# Minibinder mutations against an Acinetobacter toprim domain-containing protein

Target, a toprim domain-containing protein from Acinetobacter (possibly one domain of it): MVSLRHHLHGRLFNPDLYNNIVVDEENQILTVYLHNLSGQIVGYQKYNPNSEDKTGKDPKNTRYFTYRTPGQNAVWGLEFLDSDRPELFIVEGIFKASVLHLLGFNAIAILTSSPSPSLLNWIYTLPYQAIAIGDADKAGENLVRKIGQGATSPKDLDLMGPEEIVNFAIKQFLKAGRSNASKHLI

Starting binder: MRFRLSPLFARYAESDPNLIIGTGPDGNAYLYLSDEVYQKVEENPDNIEDILIKALTRAVLRAYRRRR

In silico complex, binder last:
């Protein structure tokens, strides 16, 4: 990897889509800021692609480090939401959300596969159709179950081509619409 | 027969000549099917899902490619 920006583009993360991030080329660390349900910054996640430490315990050396103000719900991607779009994909990680943003879908990363009741209630007050996309594992299945709509993807979204991702996302959106409405609503 | 569309999907679907989009009495966009397509859906309801998935996927990808 020559630069962090080149690495991020390779992960289908376009830093130019977001205002509340820091791309630190000198230290090779991406920082994204996390927002509460009122849109206030209440935390951050640091991503260090050069680290082999996946424990999440050392902010300087771990691959992912997350800080959240205690007692707050904290999510990523609220600044990207477009009220003209009917869908809101709920995902665990920022790179899964960024893939969906790049393709023009509303998405947020909730940074957990086990959302609290307060977070679930908040998601369902939003003027969007919430749809989970979980990883192909037990945690991802739990996320889908908690949200109540969606599916696990067959592989990581950044391993799928644009057509495959869009086709999968459209299927989940149409399925959710049919379960919540008459046959005349999509 | 008609299916309500979001404004986003209506905008993308308008670029597909095989889809007819209209405004219903409630002010929302709707997808209308030709009699021939409607008959196929009645014979096998799974056909409507496939038609919509393919058409909407093409529309979203077309918009994505134009932005690149």
């Amino acid at each position: 990897m020559v630069s962090l920006r080149h690495h991020l583009h390779g992960r289908l993360f376009n830093p130019d889509l977001y205002n509340n991030i820091v791309v630190d080329e000198e230290n090779q660390i991406l920082t994204v800021y996390l927002h509460n349900l009122s849109g206030q910054i209440v935390g951050y996640q640091k991503y260090n692609p050069n680290s082999e430490d996946k424990t999440g315990k050392d902010p300087k050396n771990t691959r992912y480090f997350t800080y959240r103000t205690p007692g707050q719900n904290a999510v990523w991607g609220l600044e990207f939401l477009d009220s003209d779009r009917p869908e809101l994909f709920i995902v665990e990680g920022i790179f899964k959300a960024s893939v969906l943003h790049l393709l023009g879908f509303n998405a947020i990363a909730i940074l957990t596969s086990s959302p609290s009741p307060s977070l679930l209630n908040w998601i369902y007050t939003l003027p969007y159709q919430a749809i989970a996309i979980g990883d192909a594992d037990k945690a991802g299945e739990n996320l889908v179950r908690k949200i109540g709509q969606g599916a696990t993807s067959p592989k990581d979204l950044d391993l799928m081509g644009p057509e495959e991702i869009v086709n999968f996302a459209i299927k989940q959106f149409l399925k959710a619409g049919r379960s919540n409405a008459s046959k005349h609503l999509i | 027969m008609r299916f309500r569309l979001s404004p986003l999907f209506a905008r993308y679907a308008e670029s597909d000549p095989n889809l007819i989009i209209g405004t219903g009495p409630d002010g929302n966009a709707y997808l209308y099917l030709s009699d021939e397509v409607y008959q196929k859906v009645e014979e096998n309801p799974d056909n409507i899902e496939d038609i919509l998935i393919k058409a909407l996927t093409r529309a979203v990808l077309r918009a994505y490619r134009r932005r690149r």

All structures, and all judgments of whether binding rose, fell or held, were computed rather than measured.

## Binder helix 3

The first mutant was L52F, in helix 3. The starting binder had no reliable pose, so no contacts could be assigned to L52. With L52F, the binder was predicted to bind less avidly. Its placement was also uncertain, leaving the decline unexplained, and the parent sequence was retained.

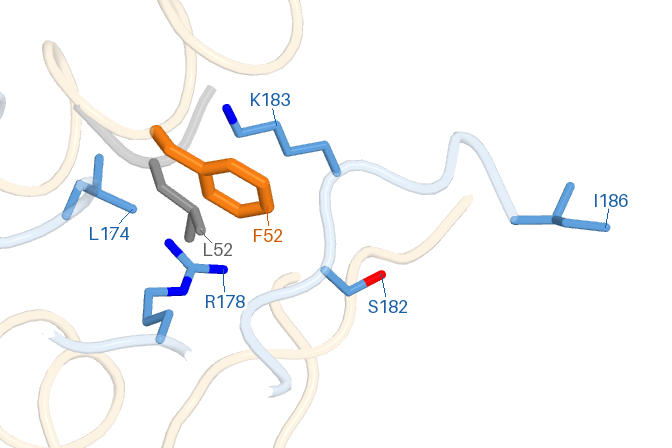
L52F near target L174, R178, S182, K183 and I186, with the old side chain gray, the new one orange and target residues blue. Here and below, any dashes link polar atoms that lie close in one sampled model; the discussion ignores those that don't recur across predictions.

L61R put a positive charge farther along the helix, replacing a leucine with no assignable partners. The computed binding verdict was a worsening. The mutant did not dock convincingly either, and was dropped.

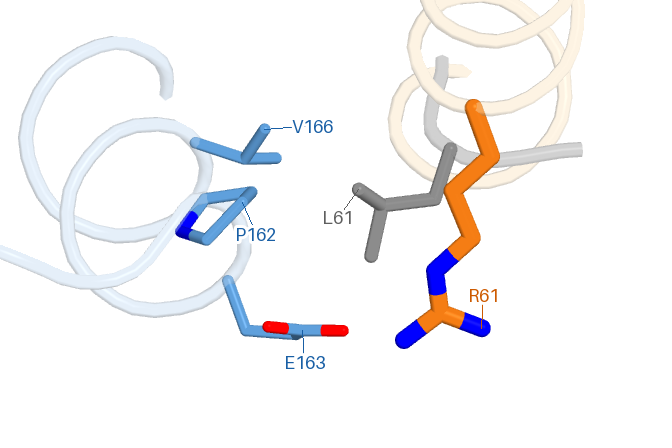
L61R with target P162, E163 and V166.

E49R reversed the charge of another helix 3 residue whose contacts were unknown. Modeling suggested that it loosened binding relative to the parent sequence. No dependable pose emerged to show why, and E49 stayed.

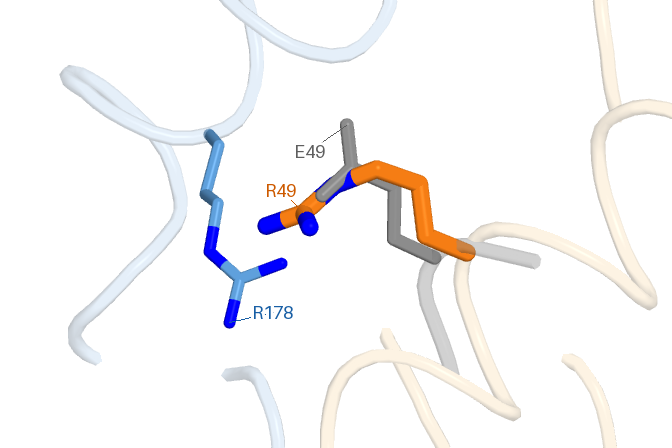
E49R with target R178.

## The binder's N-terminal loop and helix 1

F9Y added a hydroxyl to a loop phenylalanine, again with no established contacts. The predicted effect was favorable for binding. The binder now had a defined pose, in which Y9 packed against target P86 and F173 and hydrogen-bonded to target E87. Tyrosine probably suited this mixed patch by pairing a nonpolar ring with a donor for the carboxylate. F9Y entered the parent sequence.

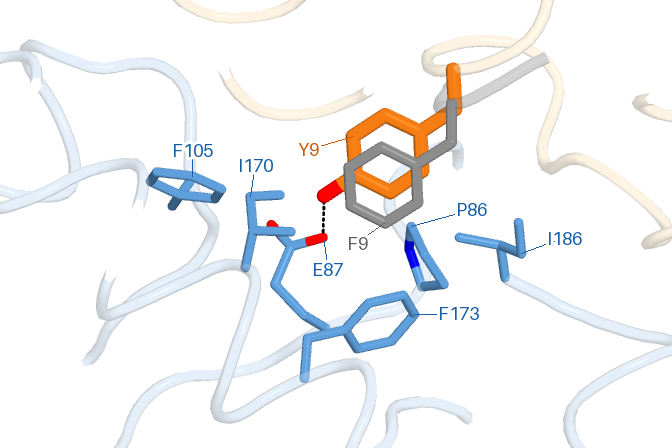
F9Y among target P86, E87, F105, I170, F173 and I186.

Y12E replaced a helix 1 tyrosine that had no persistent contact with the target. With this mutation, the binder was expected to bind far more avidly. E12 made no lasting contact either, but the pose shifted. Binder F3 gained packing against target G177, and binder R4 formed hydrogen bonds to the backbone of target S83 and D84. Meanwhile, binder S6 and Y9 left target P86, and Y9 lost its bond to target E87. The benefit appeared indirect, perhaps arising from how the N-terminal segment was positioned. Y12E was carried forward.

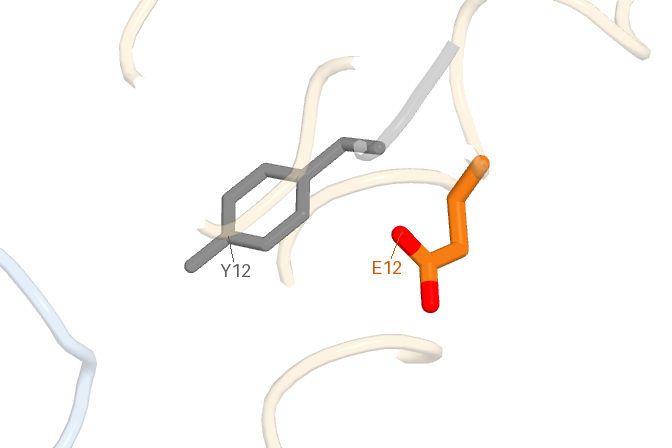
Y12E, with no target residue close enough to be drawn.

L8A shortened a loop leucine that rested against target R85 and G104. The predicted verdict was much worse binding. A8 had no stable contact, although binder Y9 gained a hydrogen bond to the backbone of target G104 and packing on F105, and binder I53 reached target I170. These gains apparently could not replace the leucine's reach toward the two target loops. L8 was retained.

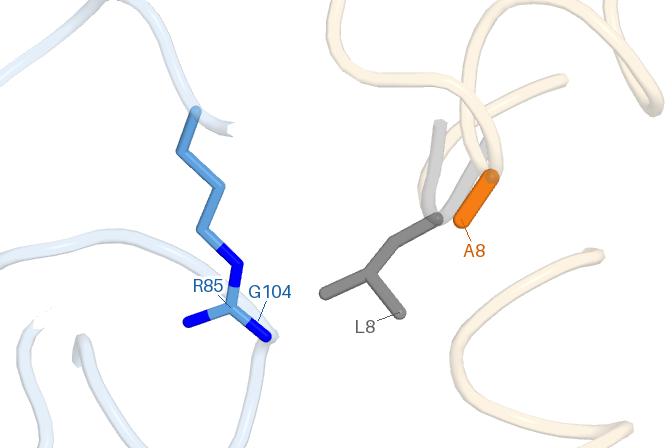
L8A with target R85 and G104.

## Position 53 in helix 3

I53F enlarged a binder residue that lay against target K171. The calculation suggested much looser binding than for the parent sequence, and the mutant had no trustworthy pose. A rigid ring may have been too bulky where isoleucine fitted against the lysine, though no contacts could confirm this. The mutation was discarded.

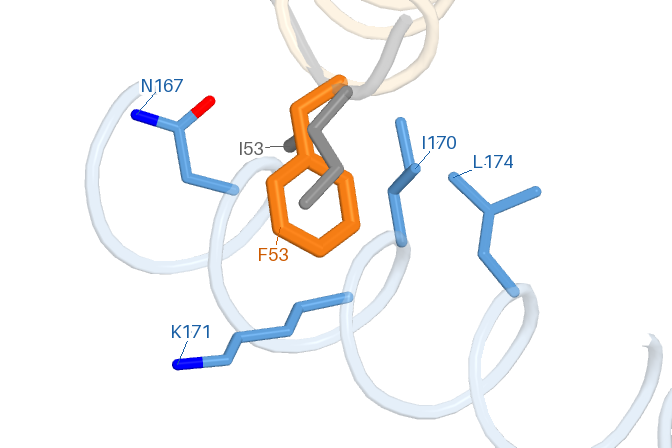
I53F with target N167, I170, K171 and L174.

## Strand 1 and the adjoining loop

L5V trimmed a loop leucine that only grazed target D84, P86 and F173. Its computed effect on binding was unfavorable. V5 still brushed D84 and P86 but no longer reached F173. Binder S6 lost its packing on target R85, while binder M1 picked up target L185. Valine may have been too short for this spot, and it was not kept.

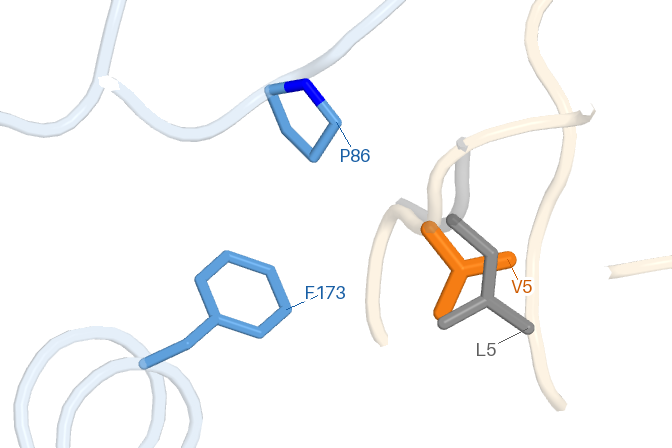
L5V with target P86 and F173.

L5I changed the branching of the same lightly contacting leucine while preserving its size. With L5I, the binder was predicted to bind more avidly. I5 skimmed target P86 and F173 and no longer touched D84, so the contacts offered little explanation. Valine is also beta-branched, so branching alone was unlikely to be the reason; isoleucine may have combined a useful shape with sufficient length. L5I joined the parent sequence.

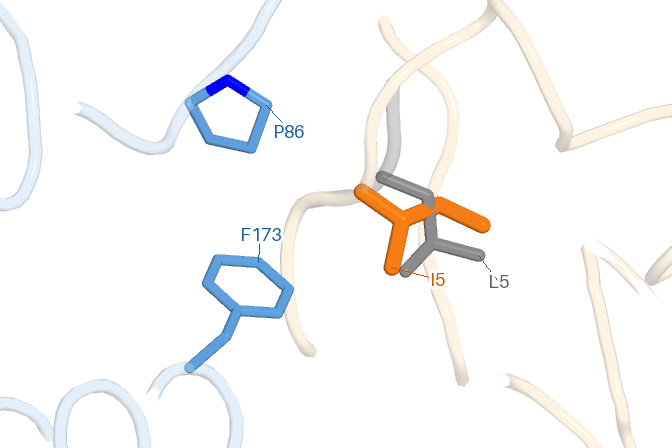
L5I with target P86 and F173.

R4E reversed the charge of the strand 1 arginine that packed on target P86 and hydrogen-bonded to the backbone of S83 and D84. The modeled verdict was a large loss of binding. E4 merely grazed target F173, and binder V60 lost contact with target I170. Glutamate's side chain cannot donate hydrogen bonds to backbone carbonyls and may also have been repelled by target D84. R4 stayed.

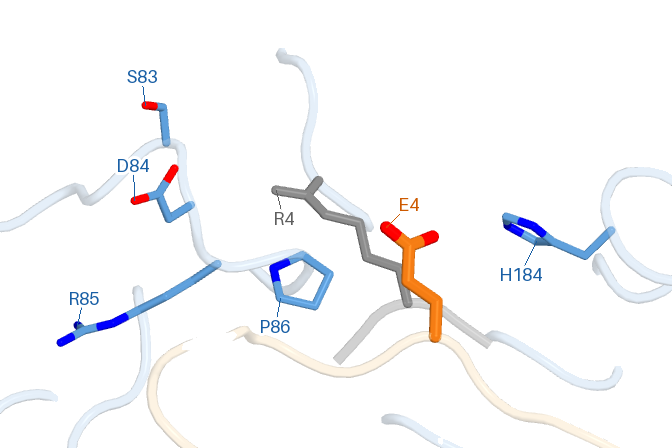
R4E with target S83, D84, R85, P86 and H184.

L8A was tested again, now in the parent sequence containing I5, where L8 packed against target G104. The modeled complex again suggested much looser binding. A8 had no lasting contact, binder Y9 and I53 made the same gains as before, and binder S6 lost target R85. The repeat supported a need for a larger side chain here, and L8 remained.

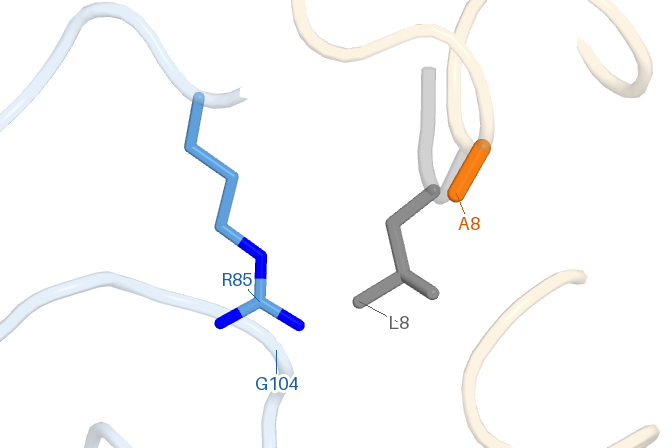
L8A in the I5 background, with target R85 and G104.

I5R placed a long, charged side chain where isoleucine had lightly touched target P86 and F173. The predicted effect was strongly unfavorable. The binder moved, leaving R5 in slight contact with target H184 and L185. Binder M1 gained target F173 and G177, and binder I21 gained target P86, but binder R4 lost its packing and both backbone hydrogen bonds. Arginine probably fitted poorly in this nonpolar spot and displaced its neighbor. The mutant was dropped.

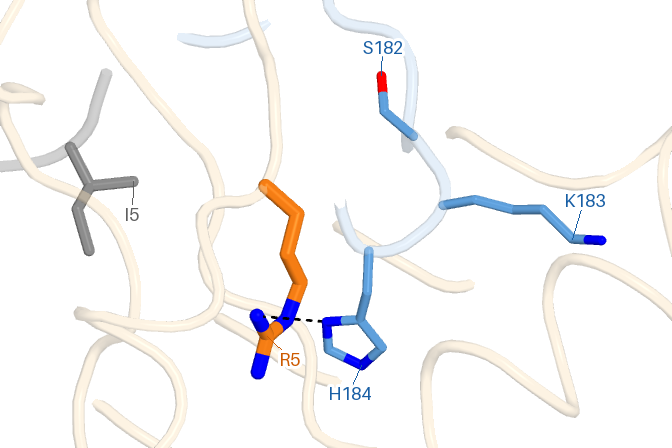
I5R with target S182, K183 and H184, with the parent binder superimposed on the mutant's pose.

## The target-facing side of helix 3

L61H substituted a polar ring for the leucine now packed against target P162, E163 and V166. With L61H, the binder was expected to bind far less avidly. No reliable pose remained. Together with the earlier L61R result, this suggested that the patch preferred a nonpolar partner, despite target E163. L61 was kept.

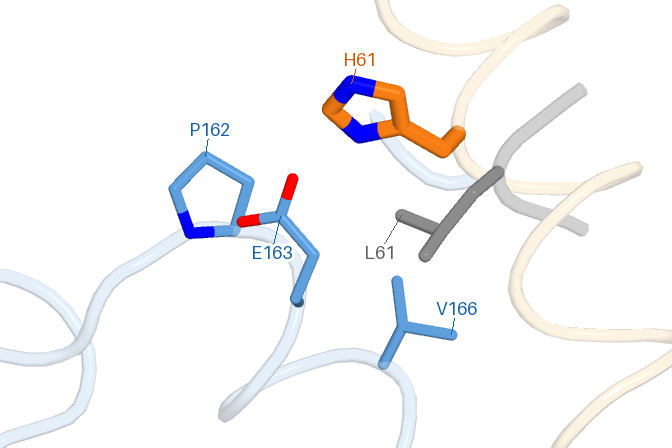
L61H with target P162, E163 and V166.

E49Y replaced the glutamate that formed a salt bridge with target R178. The computed verdict was much worse binding. Y49 packed against target L174 and R178, and binder Y9 gained a hydrogen bond to the backbone of target G104. However, binder L8, V60 and L61 lost their contacts with target G104, F105 and V166, respectively. Added packing apparently could not substitute for the charge pair, a reading consistent with E49R. The parent sequence kept E49.

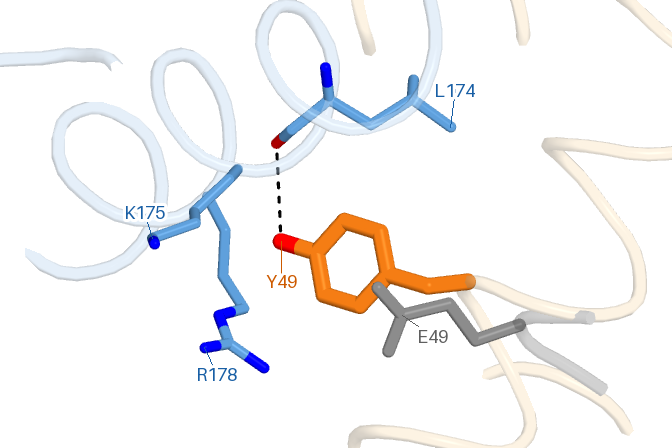
E49Y with target L174, K175 and R178.

T57S removed a methyl group from a threonine lying against target V166 and N167. The modeled complex suggested essentially unchanged binding. S57 kept the N167 contact and lost V166, implying that the methyl contributed little. With no clear gain, T57 was retained.

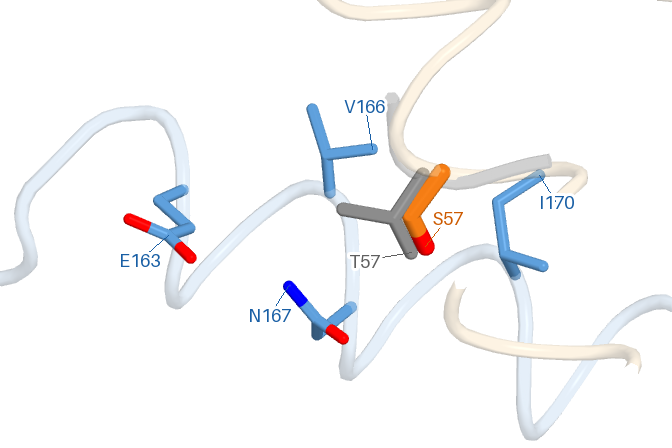
T57S with target E163, V166, N167 and I170.

L61F offered target P162, E163 and V166 an aromatic ring in place of leucine. The predicted effect was unfavorable for binding. F61 packed on P162 and E163 but missed V166, while binder T57 gained a hydrogen bond to target N167. Nonpolar character alone seemed insufficient, and leucine's shape probably fitted better. The mutation was not adopted.

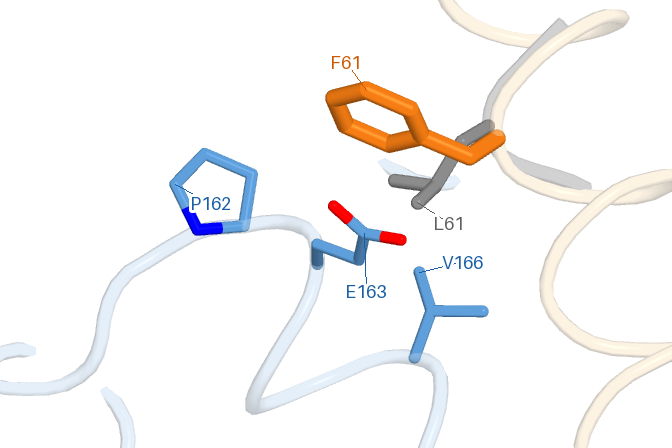
L61F with target P162, E163 and V166.

## What the target wants from a binder

The best design carried L5I, F9Y and Y12E. It had a confidently modeled interface and was predicted to bind far better than the starting binder.

Final binder: MRFRISPLYAREAESDPNLIIGTGPDGNAYLYLSDEVYQKVEENPDNIEDILIKALTRAVLRAYRRRR

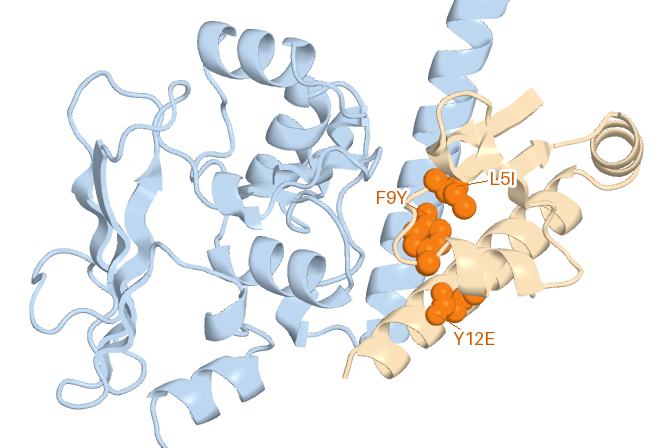
The whole final complex, with the target pale blue, the binder pale orange and side chains that differ from the start as orange spheres.

At the binder's N-terminus, the predictions favored arginine at position 4 for the backbone of target S83 and D84, isoleucine at 5 beside target P86 and F173, and leucine at 8 against target G104. Tyrosine at 9 and glutamate at 12 were also favored, although neither held a steady contact in the final complex. Binder F3 packed on target L174, G177 and R178, and binder S6 and P7 on target R85 and D84, but these positions were not varied.

Along helix 3, the predictions favored an acidic residue at 49 opposite target R178, isoleucine at 53 against target K171, and leucine at 61 over target P162, E163 and V166. Position 57 accepted threonine or serine. Among untested binder residues, L56 and V60 together covered target F105, V166, I170 and L174, while Y64 packed on target L102 and L103 and R67 hydrogen-bonded to their backbone.

The predictions argued against reversing the charge at binder positions 4 or 49, shortening 5 or 8, placing arginine at 5 or 61, and introducing rings at 49, 52, 53 or 61. Overall, they favored closely fitted aliphatic side chains flanked by specific polar contacts.